Researcher: The target is the molybdopterin synthase sulfur carrier subunit from Puniceicoccus.

Its sequence is: MNTVTILYFGLLKEEAGVTEETISTELTTVSALYHNRATEHEISFPENSLKFARNEVFCDQHERINHGDTVAFMPPMAGG

The starting antibody Fv is: VH: QVQLQQSGPELEKPGASVKISCKASGYTFTDYDMNWVKQSHGKSLEWIGLIDPEYIMKSYNQKFRGKATLTVDKSSSTAYMDLLSLTSEDSAVYFCARQVKETGALDYWGSGTPVTVSS VL: DIELTQSPAIMSASPGEKVTMTCSASSSDISIHWYQQKSGTSPKRWIYDNSKLFSGVPGRFSGSGSGNSYSLTISSVEAEDDATYYCQQIRNDIGTFGSGTKVEIK

A model of the two together, with the target as the first chain:
């Protein structure tokens, strides 16, 4: 069991209805964590459209999560 | 007009730390990522990392993890890079460069901050 | 990380000659950007998205390429083109520079 803090940015914050939450989980990857939270909050963005970060450093969806980590979900950026 | 004003030259001893600043003007600071680039004398450009000032998120070249730390101060539109545990191999000119988020191109560059690590 | 290999490292040319330099990438179908750096100065934006010139770049410059191979061409070099040219990319927030091609104008 790991305690993880999750930050929601932009439209993800709107869909989730929260800016930040802390959960206890046995999930081990950013991808698994995102799917779990997207199901819980009914978030409509597919995983491959988002940016992720762990402890303020950008990462891909395969990044492993550890106890005490902060994981950020960021929506797609508007293109020019 | 877009300008990136870097702090002046640094002379330091081995083992010290240095903080280099890059003050941005002429655009909305949070709309662009800020990159940092190293160039040792007579050598090629080496990418250090970037910071997204909107979300305060960073990405680092693995070679510079533990060496460089990137931060921003949104209120002053200033990006910072800390270099830790200096050695003579850290002697170089360090550039900040603004990144267009859509393309990844580095469209404006600072004038560079020389760092010299003595004896 | 995507590796960028530039060649040649150094080339000489006389005014009026056509020069071409290459940037080879370890992954296909990336966006390559090019920078010009004159001795003792900061790099300058030159070409973006493989082929698009930034404003103010002379029309004798062109960029091309796809897949794993990208090129910068100067159709007729001038003395002011004496510089080092670097290719660069950023994918998944990880950037890479090539080692540069130094163009010496005789």
């Amino acid at each position: 069991m790991n305690t993880v803090t999750i930050l929601y940015f932009g439209l993800l914050k709107e869909e989730a209805g929260v800016t930040e939450e802390t959960i206890s989980t046995e999930l081990t990857t950013v991808s698994a964590l995102y799917h779990n939270r997207a199901t819980e909050h009914e978030i409509s963005f597919p995983e491959n459209s988002l940016k992720f970060a762990r402890n303020e450093v950008f990462c891909d969806q395969h990044e492993r999560i550890n106890h005490g980590d902060t994981v950020a979900f960021m929506p797609p950026m508007a293109g020019g | 007009q877009v300008q990136l004003q870097q702090s002046g030259p640094e002379l330091e001893k081995p083992g010290a730390s240095v903080k280099i600043s890059c003050k941005a003007s002429g655009y909305t600071f949070t709309d662009y990522d800020m990159n940092w680039v190293k160039q040792s004398h007579g050598k090629s450009l080496e990418w250090i990392g970037l910071i997204d000032p909107e979300y305060i998120m960073k990405s680092y070249n693995q070679k510079f993890r533990g060496k460089a730390t990137l931060t921003v101060d949104k209120s002053s539109s200033t990006a910072y890079m800390d270099l830790l545990s200096l050695t003579s191999e850290d002697s170089a000119v360090y550039f900040c460069a603004r990144q267009v988020k859509e393309t990844g191109a580095l469209d404006y560059w600072g004038s560079g901050t020389p760092v010299t690590v003595s004896s | 990380d995507i590796e960028l290999t530039q060649s040649p490292a150094i080339m000489s040319a006389s005014p009026g000659e056509k020069v071409t330099m290459t940037c080879s990438a370890s992954s296909s179908d990336i966006s390559i950007h090019w920078y010009q750096q004159k001795s003792g100065t900061s790099p300058k934006r030159w070409i973006y998205d493989n082929s698009k010139l930034f404003s103010g770049v002379p029309g004798r410059f062109s960029g091309s390429g796809s897949g794993n191979s990208y090129s910068l061409t100067i159709s007729s070099v001038e003395a002011e083109d004496d510089a080092t040219y670097y290719c660069q990319q950023i994918r998944n927030d990880i950037g890479t520079f090539g080692s540069g091609t130094k163009v010496e104008i005789k």

Modeller: Every structure and binding outcome here comes from computation, not measurement.

Researcher: With each chain numbered sequentially, the first round changes VH Asp52 to Glu. The Asp, in CDR-H2, rests against the target's Phe58. What is the predicted net effect on binding?

Modeller: A net gain, so this becomes the template. Glu52 keeps the Phe58 contact and also reaches the target's Met77. Elsewhere, VH Tyr55 now meets Met77 too, and VH Tyr32 meets the target's Gly80. The charge is unchanged, so the benefit probably comes from the extra methylene, which adds reach and nonpolar surface.

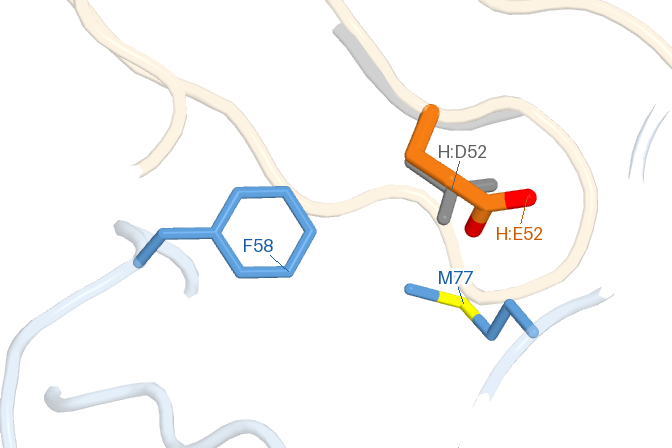
VH Asp52 to Glu beside target Phe58 and Met77, with the old side chain gray, the new one orange and target residues blue. The close-ups each come from a single predicted structure, whose polar contacts are dashed; a bond that most other predictions lack is treated as absent in the text.

Researcher: Next come VH Asp31 to Glu and VH Glu102 to Lys. Asp31, in CDR-H1, grazes the target's C-terminal Gly79 and Gly80, while Glu102, in CDR-H3, lies against Gly79. Is this variant expected to keep, gain or lose binding?

Modeller: Likely to keep it, and the template stands. Glu31 brushes the target's Ala78, Gly79 and Gly80, and Lys102 only skims Gly80. Glycines offer no side chain to pair with, which may be why even a charge reversal passes unnoticed.

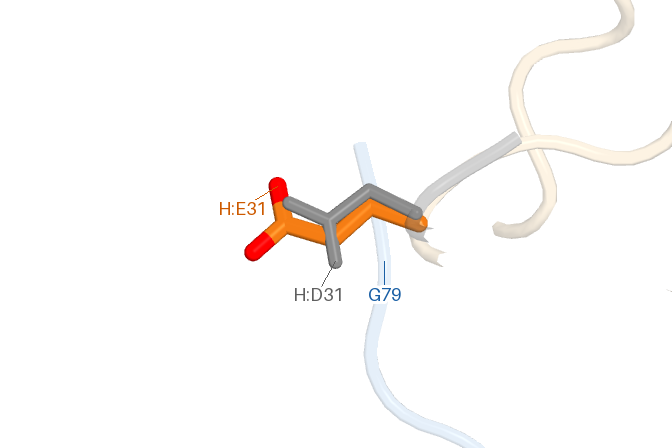
VH Asp31 to Glu, shown with target Gly79.

Researcher: VH Met57, in CDR-H2, sits against the target's Phe9, Ala53, Glu56, Phe58 and Met74. Is VH Met57 to Arg predicted to bind worse?

Modeller: Yes, far worse, and the edit is dropped. No reliable bound arrangement emerges, so there are no new contacts to describe. Met is flexible and nonpolar, well suited to this largely hydrophobic patch on the target's strands. Arg would presumably bury a charge there, at a cost that nearby Glu56 cannot repay.

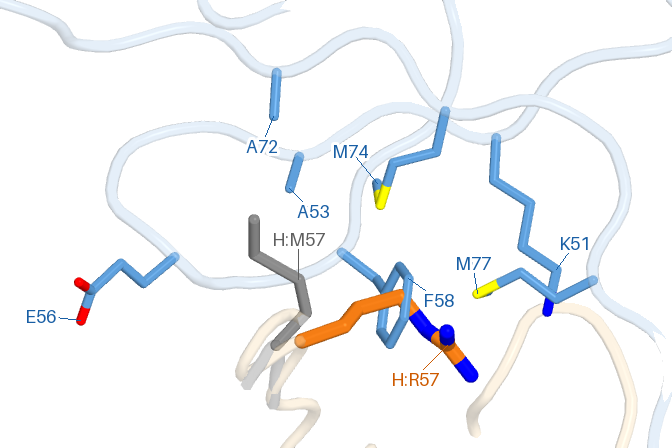
VH Met57 to Arg, laid onto the template's pose, among target Lys51, Ala53, Glu56, Phe58, Ala72, Met74 and Met77.

Researcher: Now VH Glu52 to Gln with VH Lys58 to Ser. Glu52 touches the target's Phe58 and Met77. Lys58, also in CDR-H2, makes backbone-to-backbone hydrogen bonds with the target's Glu56 and Phe58, plus a salt bridge to Glu56. Is complex formation favoured or disfavoured?

Modeller: Strongly disfavoured in the prediction, so we keep the template. The variant's placement on the target is uncertain. Ser could still make backbone hydrogen bonds but cannot form the salt bridge, which is a plausible cause. Gln also removes the charge at VH 52, though, and the two effects cannot be separated.

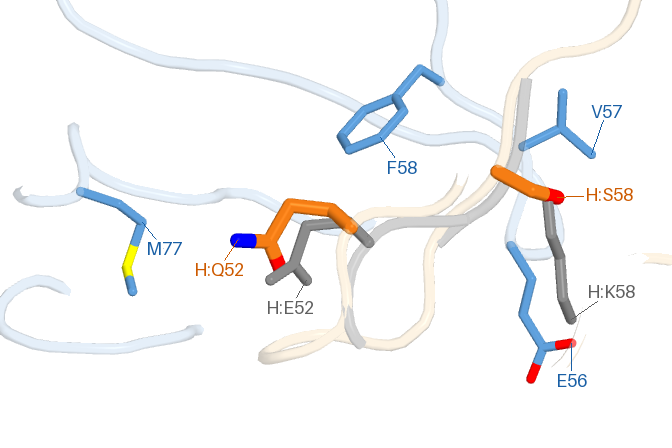
VH Lys58 to Ser and VH Glu52 to Gln, with target Glu56, Val57, Phe58 and Met77.

Researcher: After VH Asp31 to Gln, at that light contact with the target's Gly79 and Gly80, is the Fv modelled to bind more or less avidly?

Modeller: Apparently neither, and the template is unchanged. Gln31 grazes the same glycines. With Asp, Glu and Gln all tolerated, this peripheral position seems to need neither a particular length nor a charge.

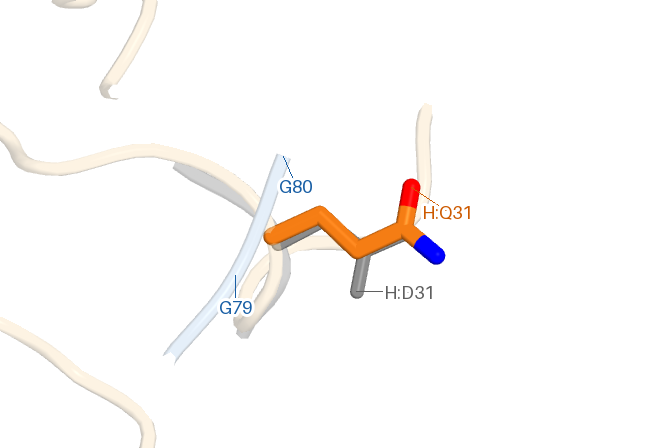
VH Asp31 to Gln near target Gly79 and Gly80.

Researcher: This round pairs VH Glu52 to Gly with VL Asp93 to Gly. Glu52 contacts the target's Phe58 and Met77. Asp93, in CDR-L3, forms a salt bridge with the target's Lys51 and also leans on Phe58. What is the computed net effect?

Modeller: A large loss of predicted binding, and neither edit is kept. The complex has no dependable modelled structure. Gly removes both side chains, giving up the salt bridge and their cover over Phe58, and it may loosen both loops. How the loss divides between the edits is unknown.

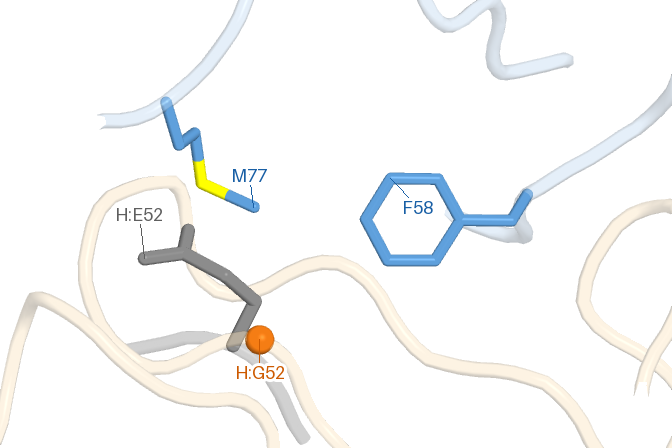
VH Glu52 to Gly, shown with target Phe58 and Met77.

Researcher: Consider VH Lys58 to Arg with VL Ser31 to Pro. Lys58 has its backbone bonds to the target's Glu56 and Phe58 and its salt bridge to Glu56. Ser31, in CDR-L1, has no lasting target contact. Should we expect binding to be kept, gained or lost?

Modeller: Likely gained, and both edits enter the template. Arg58 preserves the backbone bonds and the salt bridge, Pro31 stays off the target, and VH Lys101 gains a hydrogen bond to the backbone of the target's Ala78. Arg's broad guanidinium may pair better with the carboxylate, or Pro may stiffen its loop. Neither can be credited alone.

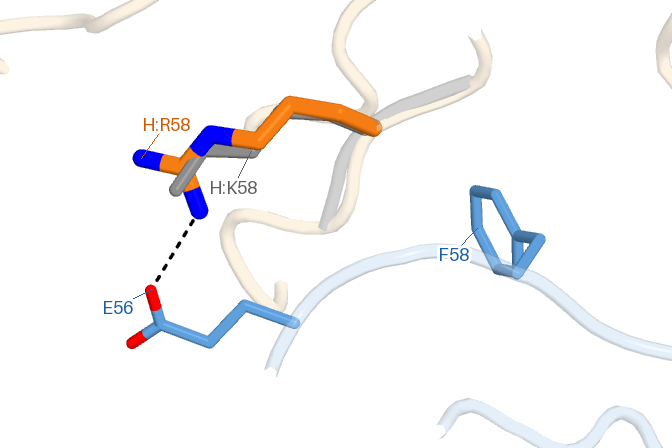
VH Lys58 to Arg beside target Glu56 and Phe58.

Researcher: Then VH Glu52 to Asp with VH Glu102 to Lys. Glu52 lies on the target's Phe58 and Met77, and Glu102 now only skims Gly79 and Gly80. Is this variant predicted to bind worse?

Modeller: Yes, worse, so the template holds. Asp52 keeps Phe58 but loses Met77, and VH Lys101 loses its bond to Ala78. Lys102 makes a backbone-to-backbone hydrogen bond with the target's Gly80, and VH Val100 settles against Gly80, but these apparently do not compensate. The shorter acid is the likelier cause, since it undoes the first round's edit and Lys102 has already appeared in a neutral pair.

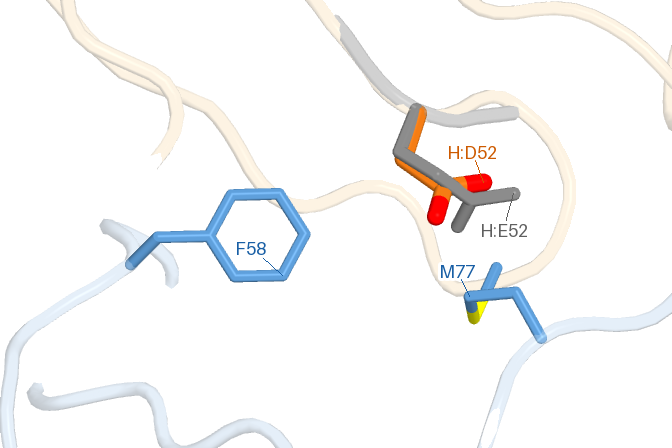
VH Glu52 to Asp, with target Phe58 and Met77.

Researcher: Next are VH Ile56 to Val and VL Asp93 to Glu. Ile56, in CDR-H2, brushes the target's Glu56. In this template Asp93 contacts the target through its salt bridge to Lys51. Do the predictions favour or disfavour complex formation?

Modeller: They favour it, and both edits are carried forward. Glu93 keeps the salt bridge and also packs against the target's Lys51 and Phe58, while Val56 brushes Glu56 as Ile did. The bond from VH Lys101 to Ala78 disappears, so it seems dispensable. The contacts point to the longer acid, which offers packing as well as charge, but a contribution from Val cannot be excluded.

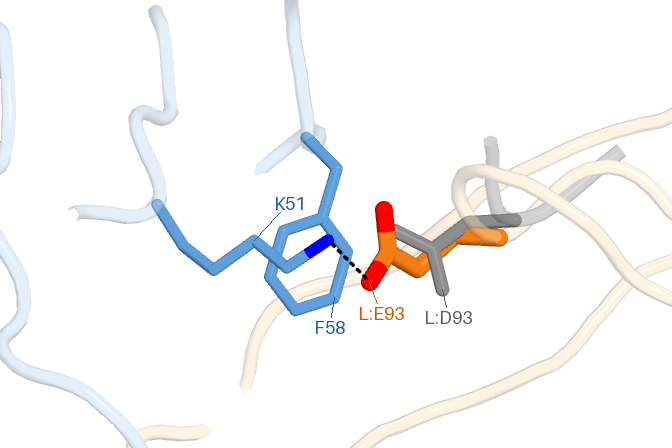
VL Asp93 to Glu beside target Lys51 and Phe58.

Researcher: VH Val56 has just that faint contact with the target's Glu56. After VH Val56 to Tyr, is modelled binding more or less avid?

Modeller: Much less avid, it seems, so Val stays. Tyr56 still only brushes Glu56, and the contacts do not explain the drop. One possibility is that a bulky ring in place of the β-branched Val or Ile disturbs the loop holding VH Tyr55, Met57 and Arg58.

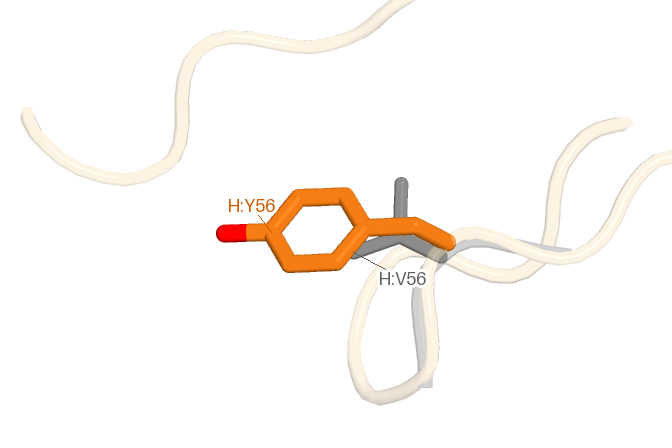
VH Val56 to Tyr, with no target residue close enough to be drawn.

Researcher: VH Thr103, in CDR-H3, makes no steady contact with the target. What net effect is predicted for VH Thr103 to Ile?

Modeller: No net effect, and the edit is not adopted. Ile103 does not engage the target either, so its added hydrophobic surface presumably has nothing there to bury against.

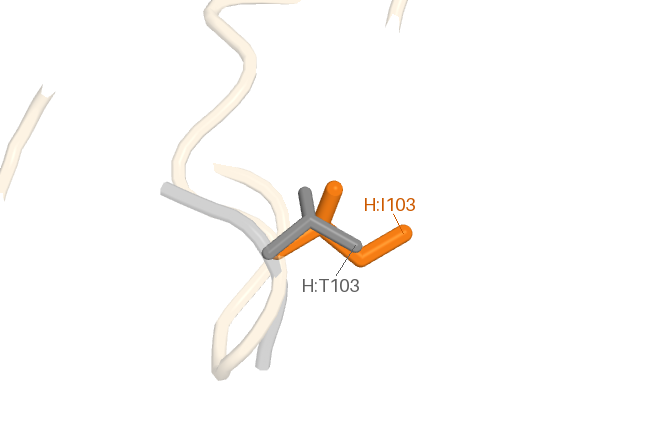
VH Thr103 to Ile, with no target residue within drawing range.

Researcher: Suppose VH Thr103 to Ile comes with VH Glu102 to Lys. Thr103 is off the target, and Glu102 grazes its Gly79 and Gly80. Is binding expected to hold, rise or fall?

Modeller: Likely to hold, leaving the template as it is. Lys102 rests on Gly79, and Ile103 remains out of contact. Since Ile103 alone is neutral, the charge at VH 102 appears to matter little. That also supports Asp52 as the cause of the earlier loss alongside Lys102.

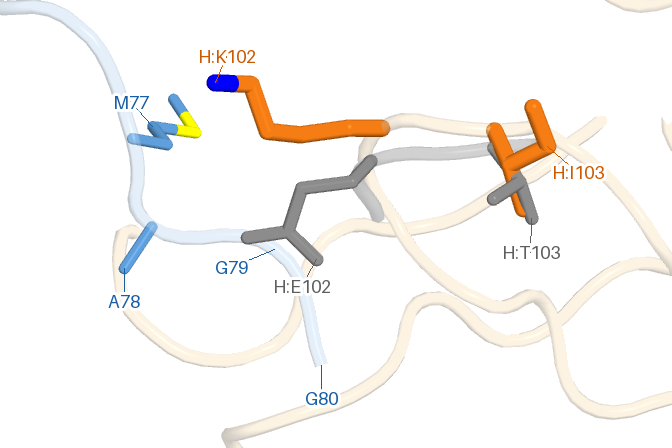
VH Glu102 to Lys and VH Thr103 to Ile, with target Met77, Ala78, Gly79 and Gly80.

Researcher: VH Ser59, in CDR-H2, lightly touches the target's Phe58. Is VH Ser59 to Asp going to bind worse in the prediction?

Modeller: Yes, worse, and Ser is retained. Asp59 touches Phe58 just as lightly. VH Tyr60 gains contact with the target's Val57 and VH Lys101 regains its bond to Ala78, but VL Glu93 comes off Phe58. A new carboxylate beside the aromatic ring may be costly to desolvate, or may repel Glu93. Either way, extra contacts need not mean better predicted binding.

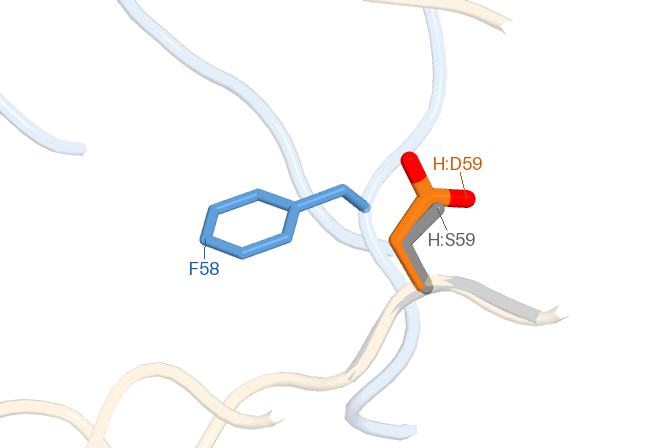
VH Ser59 to Asp near target Phe58.

Researcher: In CDR-H3, take VH Val100 to Thr with VH Ala105 to Val. Val100 skims the target's Gly80, and Ala105 has no regular target contact. Is the modelled complex favoured or disfavoured?

Modeller: Neither, and the template stays. Thr100 and Val105 both lack steady contact with the target. The faint touch on Gly80 is lost at no apparent cost, suggesting again that the tip of the target's tail contributes little.

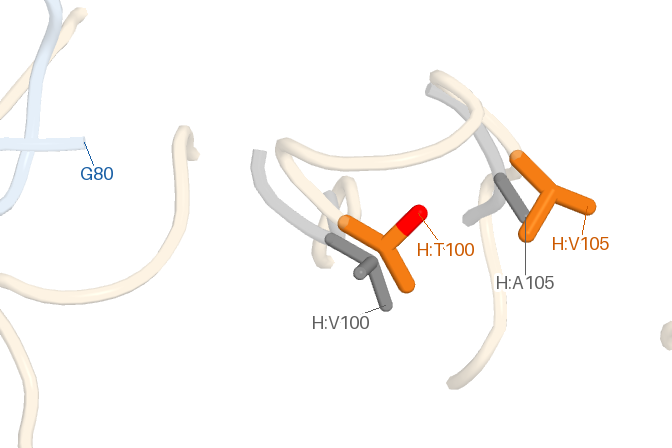
VH Val100 to Thr and VH Ala105 to Val, shown with target Gly80.

Researcher: VL Glu93 packs against the target's Lys51 and Phe58 and forms a salt bridge with Lys51. After VL Glu93 to Asn, is the Fv expected to bind more or less avidly?

Modeller: Less avidly, it seems, so Glu stays. Asn93 still lies on Phe58 but loses both the salt bridge and the packing with Lys51. Being shorter and neutral, it probably lacks the reach and charge that suit this spot.

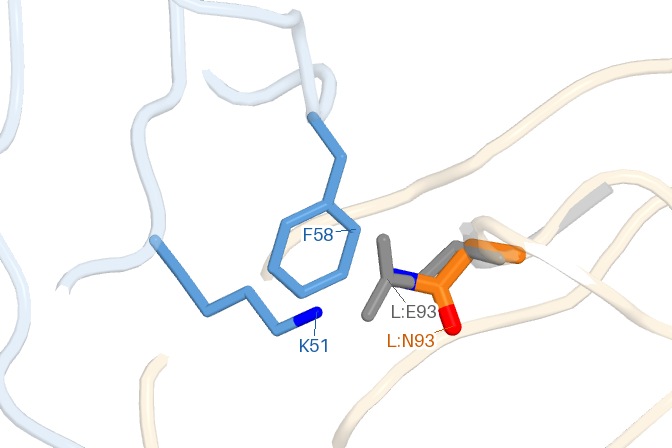
VL Glu93 to Asn beside target Lys51 and Phe58.

Researcher: Which design comes out best overall?

Modeller: The template carrying VH Asp52 to Glu, VH Ile56 to Val, VH Lys58 to Arg, VL Ser31 to Pro and VL Asp93 to Glu. It is predicted to bind far better than the starting Fv, with a confidently modelled interface.

Its sequence is: VH: QVQLQQSGPELEKPGASVKISCKASGYTFTDYDMNWVKQSHGKSLEWIGLIEPEYVMRSYNQKFRGKATLTVDKSSSTAYMDLLSLTSEDSAVYFCARQVKETGALDYWGSGTPVTVSS VL: DIELTQSPAIMSASPGEKVTMTCSASSSDIPIHWYQQKSGTSPKRWIYDNSKLFSGVPGRFSGSGSGNSYSLTISSVEAEDDATYYCQQIRNEIGTFGSGTKVEIK

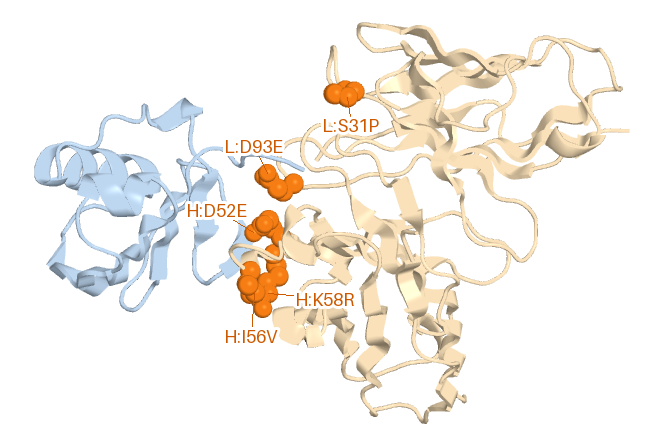
The final complex, with the target pale blue, the binder pale orange and the side chains that differ from the start as orange spheres.

Researcher: What does this target want from a binder?

Modeller: The predictions favour an interface carried by CDR-H2, with help from CDR-L3, around the target's Phe58. VH Met57 supplies a flexible, nonpolar side chain for the patch of Phe9, Ala53, Phe58 and Met74. VH Tyr55, never varied here, lays an aromatic ring against Phe9, Met74 and Met77.

Around that core they favour long charged side chains. Glu at VH 52 spans the target's Phe58 and Met77. A basic residue at VH 58, Arg in the best design, pairs with the target's Glu56 while its backbone bonds to that strand. Glu at VL 93 pairs with the target's Lys51 and packs on Phe58.

The predictions argue against Arg in place of VH Met57, a bulky ring at VH 56, Asp at VH 59, shortening the acid at VH 52 or exchanging the one at VL 93 for a neutral amide. They are largely indifferent to the edits tried in CDR-H1 and CDR-H3, near the target's glycine tail or off the target, so the hydrophobic patch and its flanking salt bridges are what to preserve.